The target was the bacterial ribonuclease P protein component.

Target sequence: MLPKLHRLHQDQEIKSLTRAGQTFFLPQFIFKYQKNQEKISKFAFVVSTKVDKRAVARNLLKRRMRAVVKDLLPNLATGFSVLIIAKKQALELDFQAITKQFIFAFTKSKLYVNRPK

Starting nanobody (VHH), numbered sequentially rather than by an antibody scheme: QVQLQESGGGLVQPGGSLRLSCAASGYTDDFFADNWVRQAPGEGREWVSGIIEILDSTYYADSVKGRFTIARDNVKNTLYLLMDSLKSDDTAVYYCARYSIFRNGGQNFDYWGQGTQVTVSS

The predicted pose of the binder on its target:
């Protein structure tokens, strides 16, 4: 599970990200991000009813996305709020495919930090 | 291109109700955020309400919360504002406005309608 400290919950910050945040596109995802006033990065995950009308399917995809970000946390920059929006094509991706896409997006957005383990 | 056109304004007594409509034409997708913005005579523009479909979320300014309801009919490609318990302070030109969540930064709306007048007077 993604730790609670890294969960973005505030509606006004999420709304601000959709309007003013920087954007990175993939065929399967949209990343919206901006610097926050905290020491940690926070993440929100969105799967609209437009992707799948079934709540079970949407929640399963959200859970995969959260799990991927949890695994990537040691390599992610701090101090950013990030909204990750799934598109319909994301339904076709397994965990490893989502991981590759997220690493690529975070790298291109300069949010991925290569650290030795 | 997207074109937005409001309708449904008019003269109404305090405590009355109106429903505004905003028909969108041209290209549209599911990744717009649709909003109502109003401007009273001699005043700046005030954001009223918004709907962000990809978030399954609606938003309201404190001044209208509990009295106004925003909704969208995706089949008709039409945005609505149901206005109940109207007050004289609600007198304004009401605009629909939208931005794309695909844009990279910015604070202005990408598309505006021409506005519809709402007048609340006894």
């Amino acid at each position: 599970m993604l730790p609670k400290l890294h969960r973005l919950h505030q509606d006004q910050e999420i709304k601000s990200l959709t309007r003013a945040g920087q954007t990175f596109f993939l065929p399967q995802f949209i990343f919206k991000y901006q610097k926050n006033q905290e020491k940690i990065s926070k993440f929100a995950f969105v799967v609209s009813t437009k992707v799948d009308k079934r709540a079970v399917a949407r929640n399963l995809l959200k859970r995969r996305m959260r799990a991927v970000v949890k695994d990537l946390l040691p390599n992610l920059a701090t101090g950013f709020s990030v909204l990750i929006i799934a598109k319909k094509q994301a339904l076709e991706l397994d965990f490893q495919a989502i991981t590759k896409q997220f690493i690529f997006a975070f790298t291109k957005s300069k949010l991925y930090v290569n650290r030795p383990k | 291109q997207v074109q937005l056109q409001e309708s449904g304004g008019g003269l109404v007594q305090p405590g009355g109700s109106l429903r505004l409509s905003c028909a969108a034409s041209g290209y549209t997708d599911d990744f717009f955020a649709d909003n109502w913005v109003r401007q009273a005579p001699g005043e700046g523009r005030e954001w009223v309400s918004g709907i962000i479909e990809i978030l399954d979320s609606t938003y309201y300014a404190d001044s209208v919360k509990g009295r106004f309801t925003i909704a969208r009919d995706n089949v008709k490609n039409t945005l609505y504002l149901l206005m109940d318990s109207l007050k004289s302070d609600d007198t304004a030109v009401y605009y629909c406005a939208r931005y794309s969540i695909f844009r990279n930064g910015g604070q202005n709306f990408d598309y505006w309608g021409q506005g519809t007048q709402v007048t609340v007077s006894s």

All structures and rankings here are computed predictions, not laboratory measurements.

## Step 1: G105V

Gly105, in the binder's CDR3 loop, made a backbone-to-backbone hydrogen bond with target Gly21. With valine there, the design ranked worse, so the starting design remained the parent sequence, the one on which the next substitution was made.

Val105 bonded to the backbone of target Arg19 instead, and the backbones of binder Gly106 and Asn108 also gained bonds to Arg19. Meanwhile, binder Arg103 lost its hydrogen bonds to target Arg19 and Thr23, and binder Tyr99 no longer rested against target Thr18. The branched side chain probably shifted the loop into a less favorable arrangement.

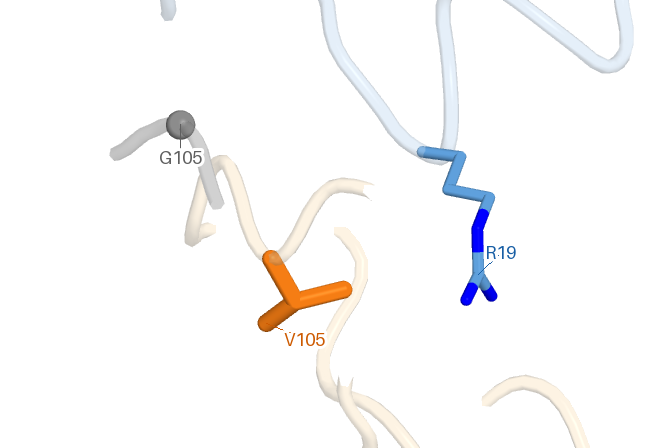
G105V near target Arg19, with the old binder laid onto the new pose, the old side chain gray, the new one orange and the target blue. The close-ups each come from a single predicted structure, whose polar contacts are dashed; only those that persist from model to model count as bonds in the text.

## Step 2: G105Y

Tyrosine was placed at the same glycine, the backbone partner of target Gly21. This variant ranked far worse and was dropped. It could not be placed reliably on the target, which suggests that the loop had no room for a ring or needed a backbone shape that favors glycine.

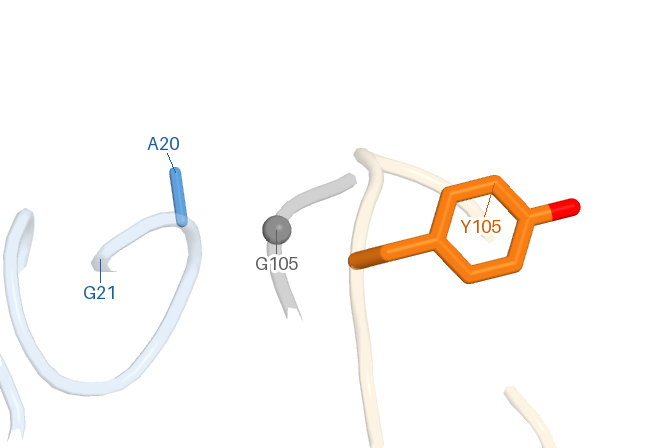
G105Y beside target Ala20 and Gly21.

## Step 3: N104P

Asn104 in CDR3 lay against target Gln22 and hydrogen-bonded to the backbone of target Thr23. Proline ranked far worse, leaving the parent sequence unchanged. No dependable binding arrangement emerged. Proline lacks asparagine's side-chain amide and restricts the backbone, and either could have disrupted the fit to this target strand.

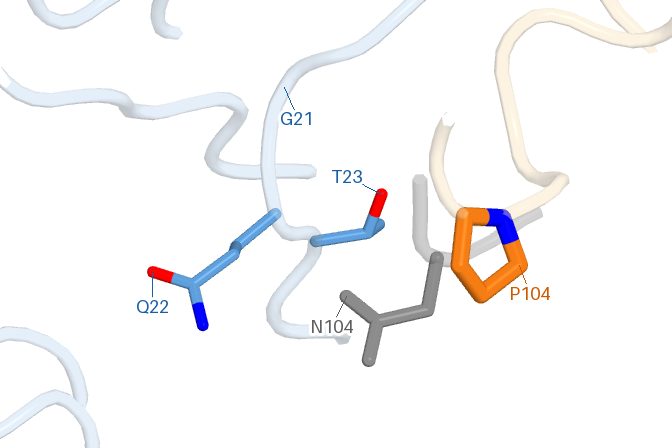
N104P with target Gly21, Gln22 and Thr23.

## Step 4: G106F

Gly106 in CDR3 only grazed target Arg19 and Ala20. Substituting phenylalanine gave a worse ranking, and the glycine stayed. The variant's position on the target was uncertain. A glycine with so little contact may still matter by letting the loop bend.

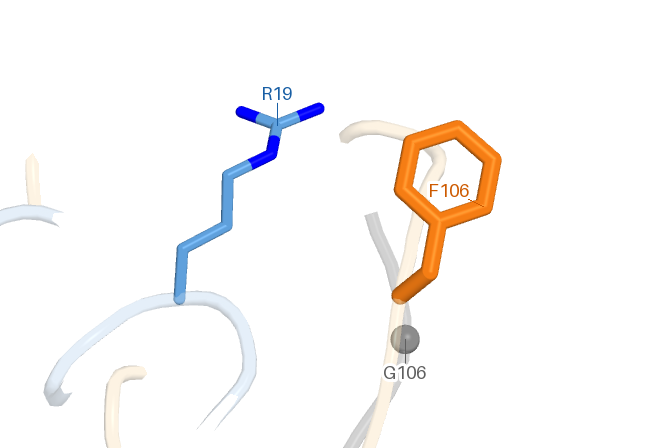
G106F next to target Arg19.

## Step 5: N108G

Asn108, further along CDR3, had no consistent contact with the target. The glycine variant ranked better and became the parent sequence.

Gly108 just brushed target Arg19, while the binder's framework residue Trp47 lost its contact with target Lys15. These changes do not explain the gain, though glycine may have eased strain in the loop.

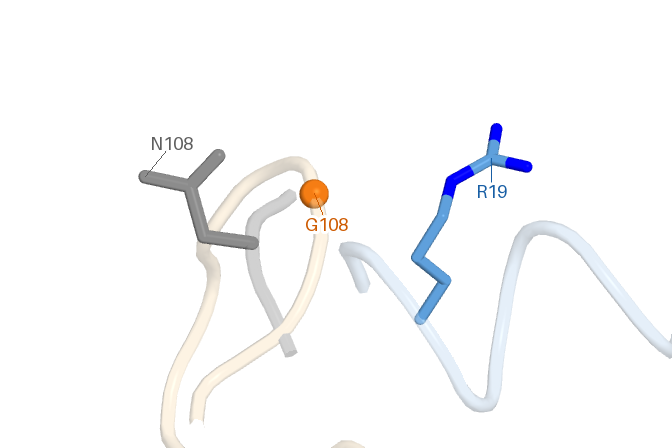
N108G near target Arg19.

## Step 6: G105R

Arginine replaced binder Gly105, which still bonded to the backbone of target Gly21. The design ranked far worse than the new parent sequence and was discarded, with no convincing complex predicted. Since branched, aromatic and charged residues all lost ground here, the likeliest common cause was the loss of glycine's small size or backbone freedom.

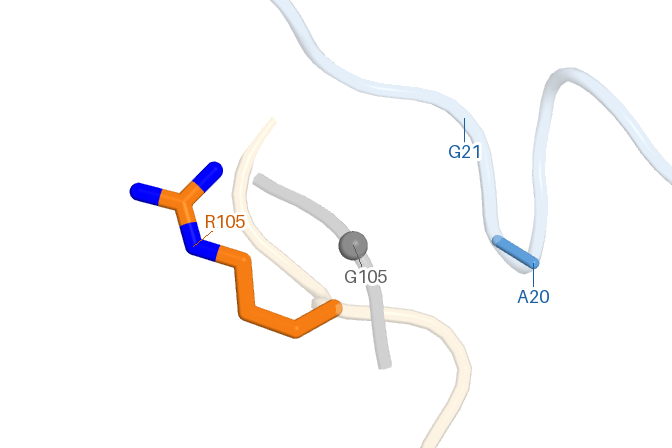
G105R laid onto the earlier design's pose, beside target Ala20 and Gly21.

## Step 7: R103G

Arg103 in CDR3 leaned on target Arg19 and hydrogen-bonded to that residue's backbone, while its own backbone bonded to target Thr23 and Lys32. Cutting it back to glycine made the design rank far worse, so arginine was retained.

Gly103 kept only the bond to Lys32. Binder Asn104 also stopped packing against target Gln22, although the backbone of binder Gln107 gained a bond to target Arg19. Despite sharing Arg19's positive charge, the binder's arginine apparently braced this stretch of the loop.

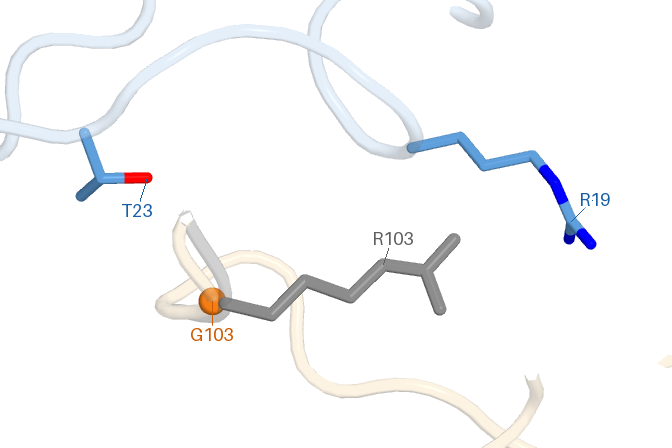
R103G with target Arg19 and Thr23.

## Step 8: I52P

Ile52 in CDR2 sat against Thr18 on a target helix. The proline variant ranked far worse and was not kept. The prediction settled on no clear placement, perhaps because proline both removed the isoleucine's packing surface and distorted CDR2.

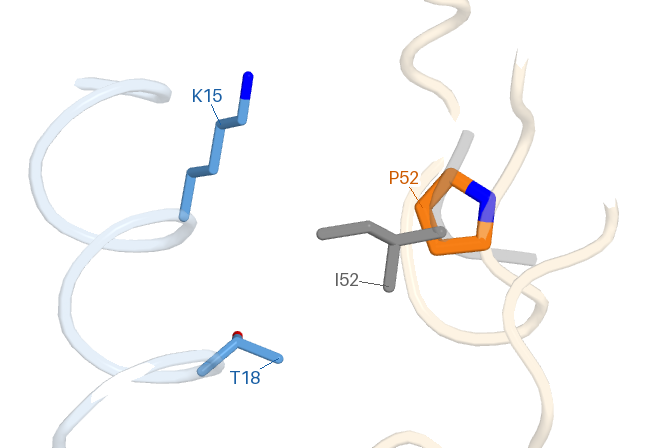
I52P near target Lys15 and Thr18.

## Step 9: Y99N

Tyr99 in CDR3 hydrogen-bonded to target Thr18 and packed against both Thr18 and Arg19. Asparagine ranked far worse, and the parent sequence stood. The modelled complex was unreliable. Asparagine can form hydrogen bonds, but it was probably too short to replace the tyrosine's reach and broad ring.

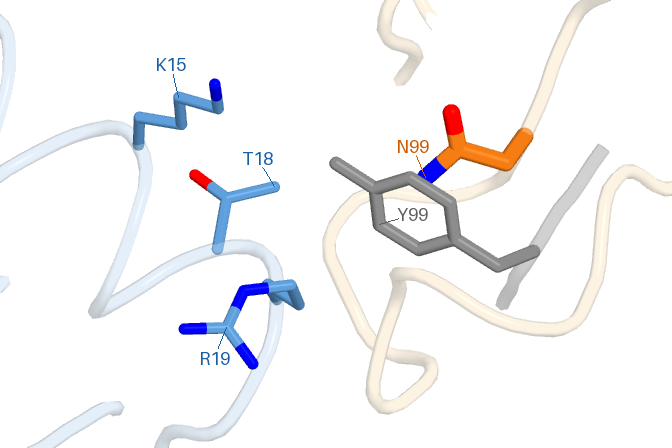
Y99N with target Lys15, Thr18 and Arg19.

## Step 10: G106E

Glutamate was introduced at binder Gly106, which lightly touched target Arg19 and Ala20. The result ranked worse and was set aside.

Glu106 made the same faint contacts and formed no salt bridge with Arg19. Binder Ile52 and Leu55 gained packing against target Lys15 and Ile14, respectively, but binder Arg103 lost its packing against Arg19. As with phenylalanine, adding a side chain here may have disturbed the loop, even with an opposite charge nearby.

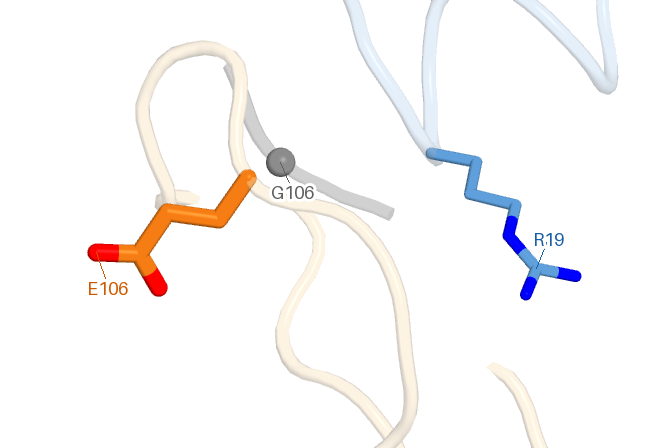
G106E beside target Arg19.

## Step 11: Y99R

Binder Tyr99, with its contacts to target Thr18 and Arg19, was changed to arginine. This substitution ranked far worse and was rejected. No trustworthy pose was found. Repulsion from Arg19 may have contributed, but neutral asparagine also fared badly, pointing to the loss of the ring and its hydroxyl as the shared problem.

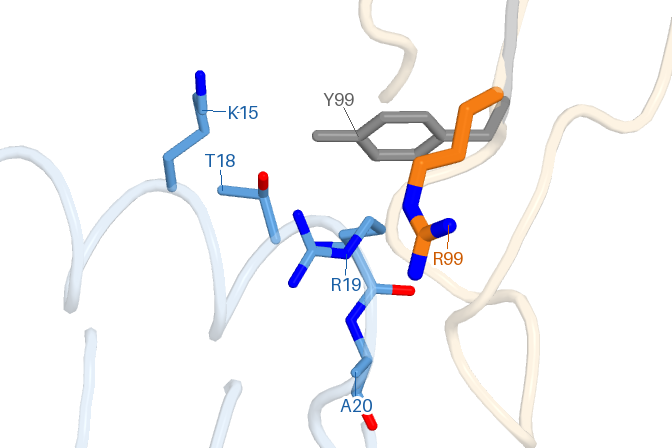
Y99R laid onto the earlier design's pose, with target Lys15, Thr18, Arg19 and Ala20.

## Step 12: F31N

Phe31 in CDR1 had touched target Ile30 in the starting design, but it had no stable contact in the current parent sequence. Asparagine ranked better and was carried forward alongside N108G.

Asn31 had no lasting contact either, so the interface offers no direct explanation. A small polar residue may simply have suited this spot better than an unused hydrophobic ring.

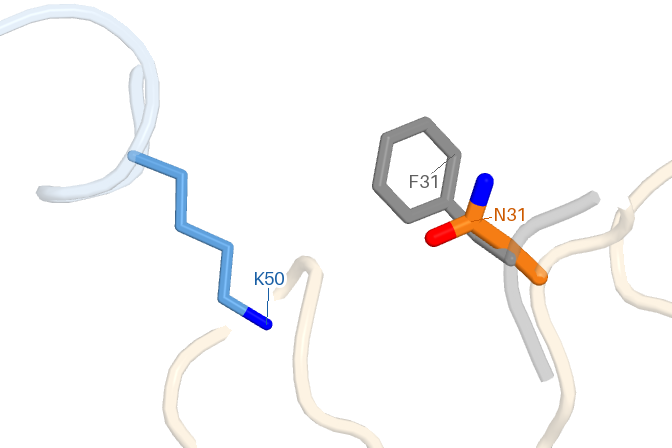
F31N shown with target Lys50.

## Step 13: I101Q

Ile101 in CDR3 rested on target Thr18, and its backbone hydrogen-bonded to target Lys32. With glutamine the ranking was far worse, so isoleucine remained. The binder's placement became doubtful. Glutamine could in principle make the same backbone bond, which suggests that the branched, nonpolar side chain was what mattered.

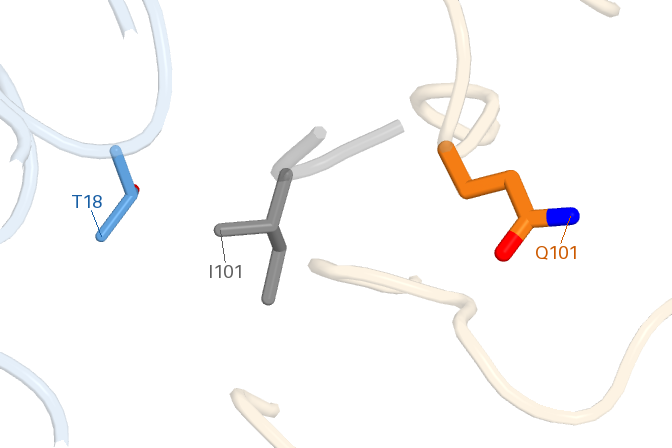
I101Q laid onto the earlier design's pose, next to target Thr18.

## Step 14: L55W

Leu55 in CDR2 packed against Val46 on a target strand. Tryptophan ranked far worse and was not adopted. The variant had no well-defined position on the target. Both residues are hydrophobic, so the double ring was probably too large or the wrong shape for this patch.

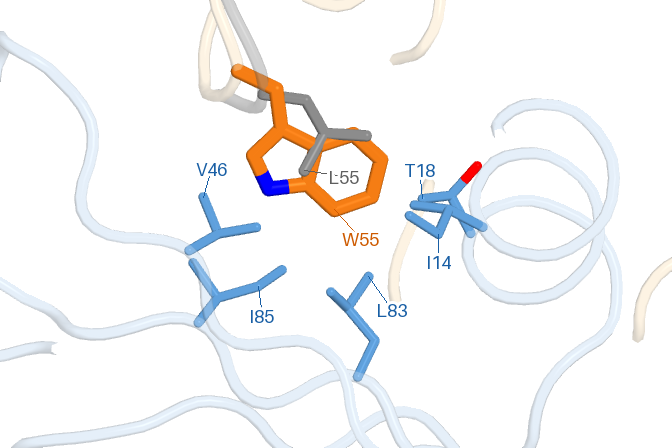
L55W laid onto the earlier design's pose, among target Ile14, Thr18, Val46, Leu83 and Ile85.

## Step 15: Y59R

Tyr59 in CDR2 lay against Asp11 and Lys15 on the target helix. The arginine variant ranked far worse, and tyrosine was kept. Although arginine might have paired with Asp11, no credible complex was predicted. Losing the flat ring and putting a positive charge beside Lys15 are both plausible causes.

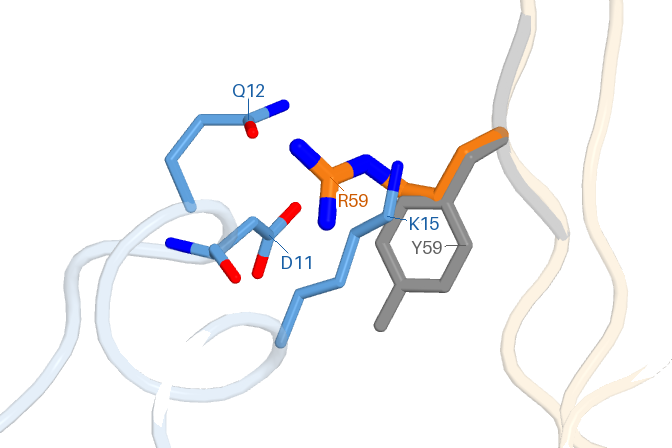
Y59R laid onto the earlier design's pose, with target Asp11, Gln12 and Lys15.

## Step 16: F102Y

Phe102 in CDR3 sat against the target's hydrophobic strand residues Phe25 and Ile30. Tyrosine ranked better and joined the parent sequence.

The ring kept both contacts, and Tyr102 added a hydrogen bond to target Lys87. Elsewhere, binder Asp56 gained packing and a hydrogen bond with target Thr49, and binder Ile101 reached target Ile30. The likely advantage was a hydroxyl that found a polar partner without sacrificing hydrophobic packing.

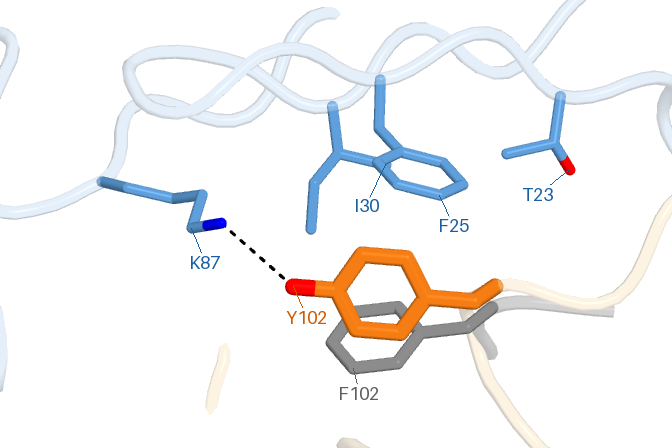
F102Y with target Thr23, Phe25, Ile30 and Lys87.

## Step 17: N104L

Binder Asn104 still touched target Gln22 and bonded to the backbone of target Thr23. Leucine ranked far worse, and the parent sequence was retained. The variant could not be positioned with confidence. Leucine is close to asparagine in size and lacks proline's backbone constraint, so the two results together suggest a need for the side-chain amide.

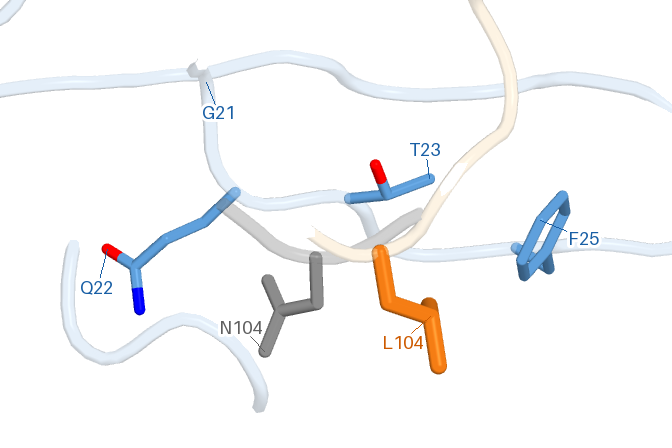
N104L with target Gly21, Gln22, Thr23 and Phe25.

## The best design and what the target favors

The best design carried F31N/F102Y/N108G. It ranked far better than the start, and its interface was predicted with confidence.

Final sequence: QVQLQESGGGLVQPGGSLRLSCAASGYTDDNFADNWVRQAPGEGREWVSGIIEILDSTYYADSVKGRFTIARDNVKNTLYLLMDSLKSDDTAVYYCARYSIYRNGGQGFDYWGQGTQVTVSS

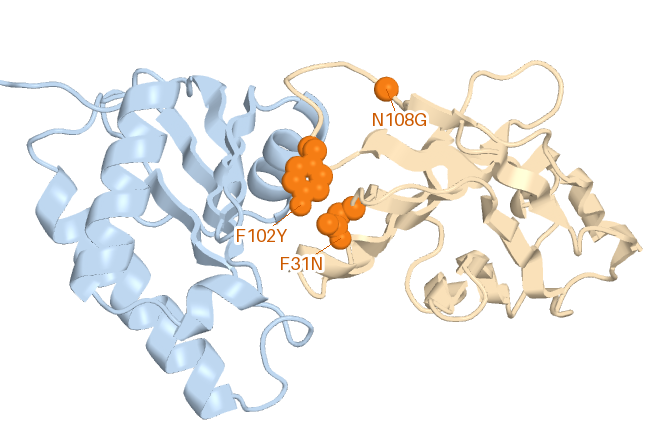
The whole final complex, with the target pale blue, the binder pale orange and the side chains that differ from the start as orange spheres.

The predictions favor a CDR3 that engages both the target helix and the nearby strands. Binder position 99 prefers tyrosine against target Thr18 and Arg19, and position 101 prefers nonpolar isoleucine against target Thr18 and Ile30. At 102, tyrosine covers target Phe25 and Ile30 while bonding to Lys87. Binder Arg103, Asn104 and Gly105 supply hydrogen bonds to the target backbone at Arg19, Thr23 and Gly21, respectively. Glycine at binder positions 106 and 108 and asparagine at 31 are also favored, despite little or no contact.

In CDR2, the predictions favor moderately sized hydrophobic side chains at 52 and 55, facing target Thr18 and Val46, and tyrosine at 59 against target Lys15. Binder Glu53 forms a salt bridge with target Lys50, binder Ile54 meets target Ile85, and binder Asp56 bonds to target Thr49, though these three were never varied.

The predictions argue against adding side chains at binder positions 105 or 106, placing proline at 52 or 104, and putting a bulky ring at 55. They also disfavor trading the tyrosines at 99 and 59 for arginine beside the target's basic residues, or removing the hydrogen-bonding side chains at 103 and 104.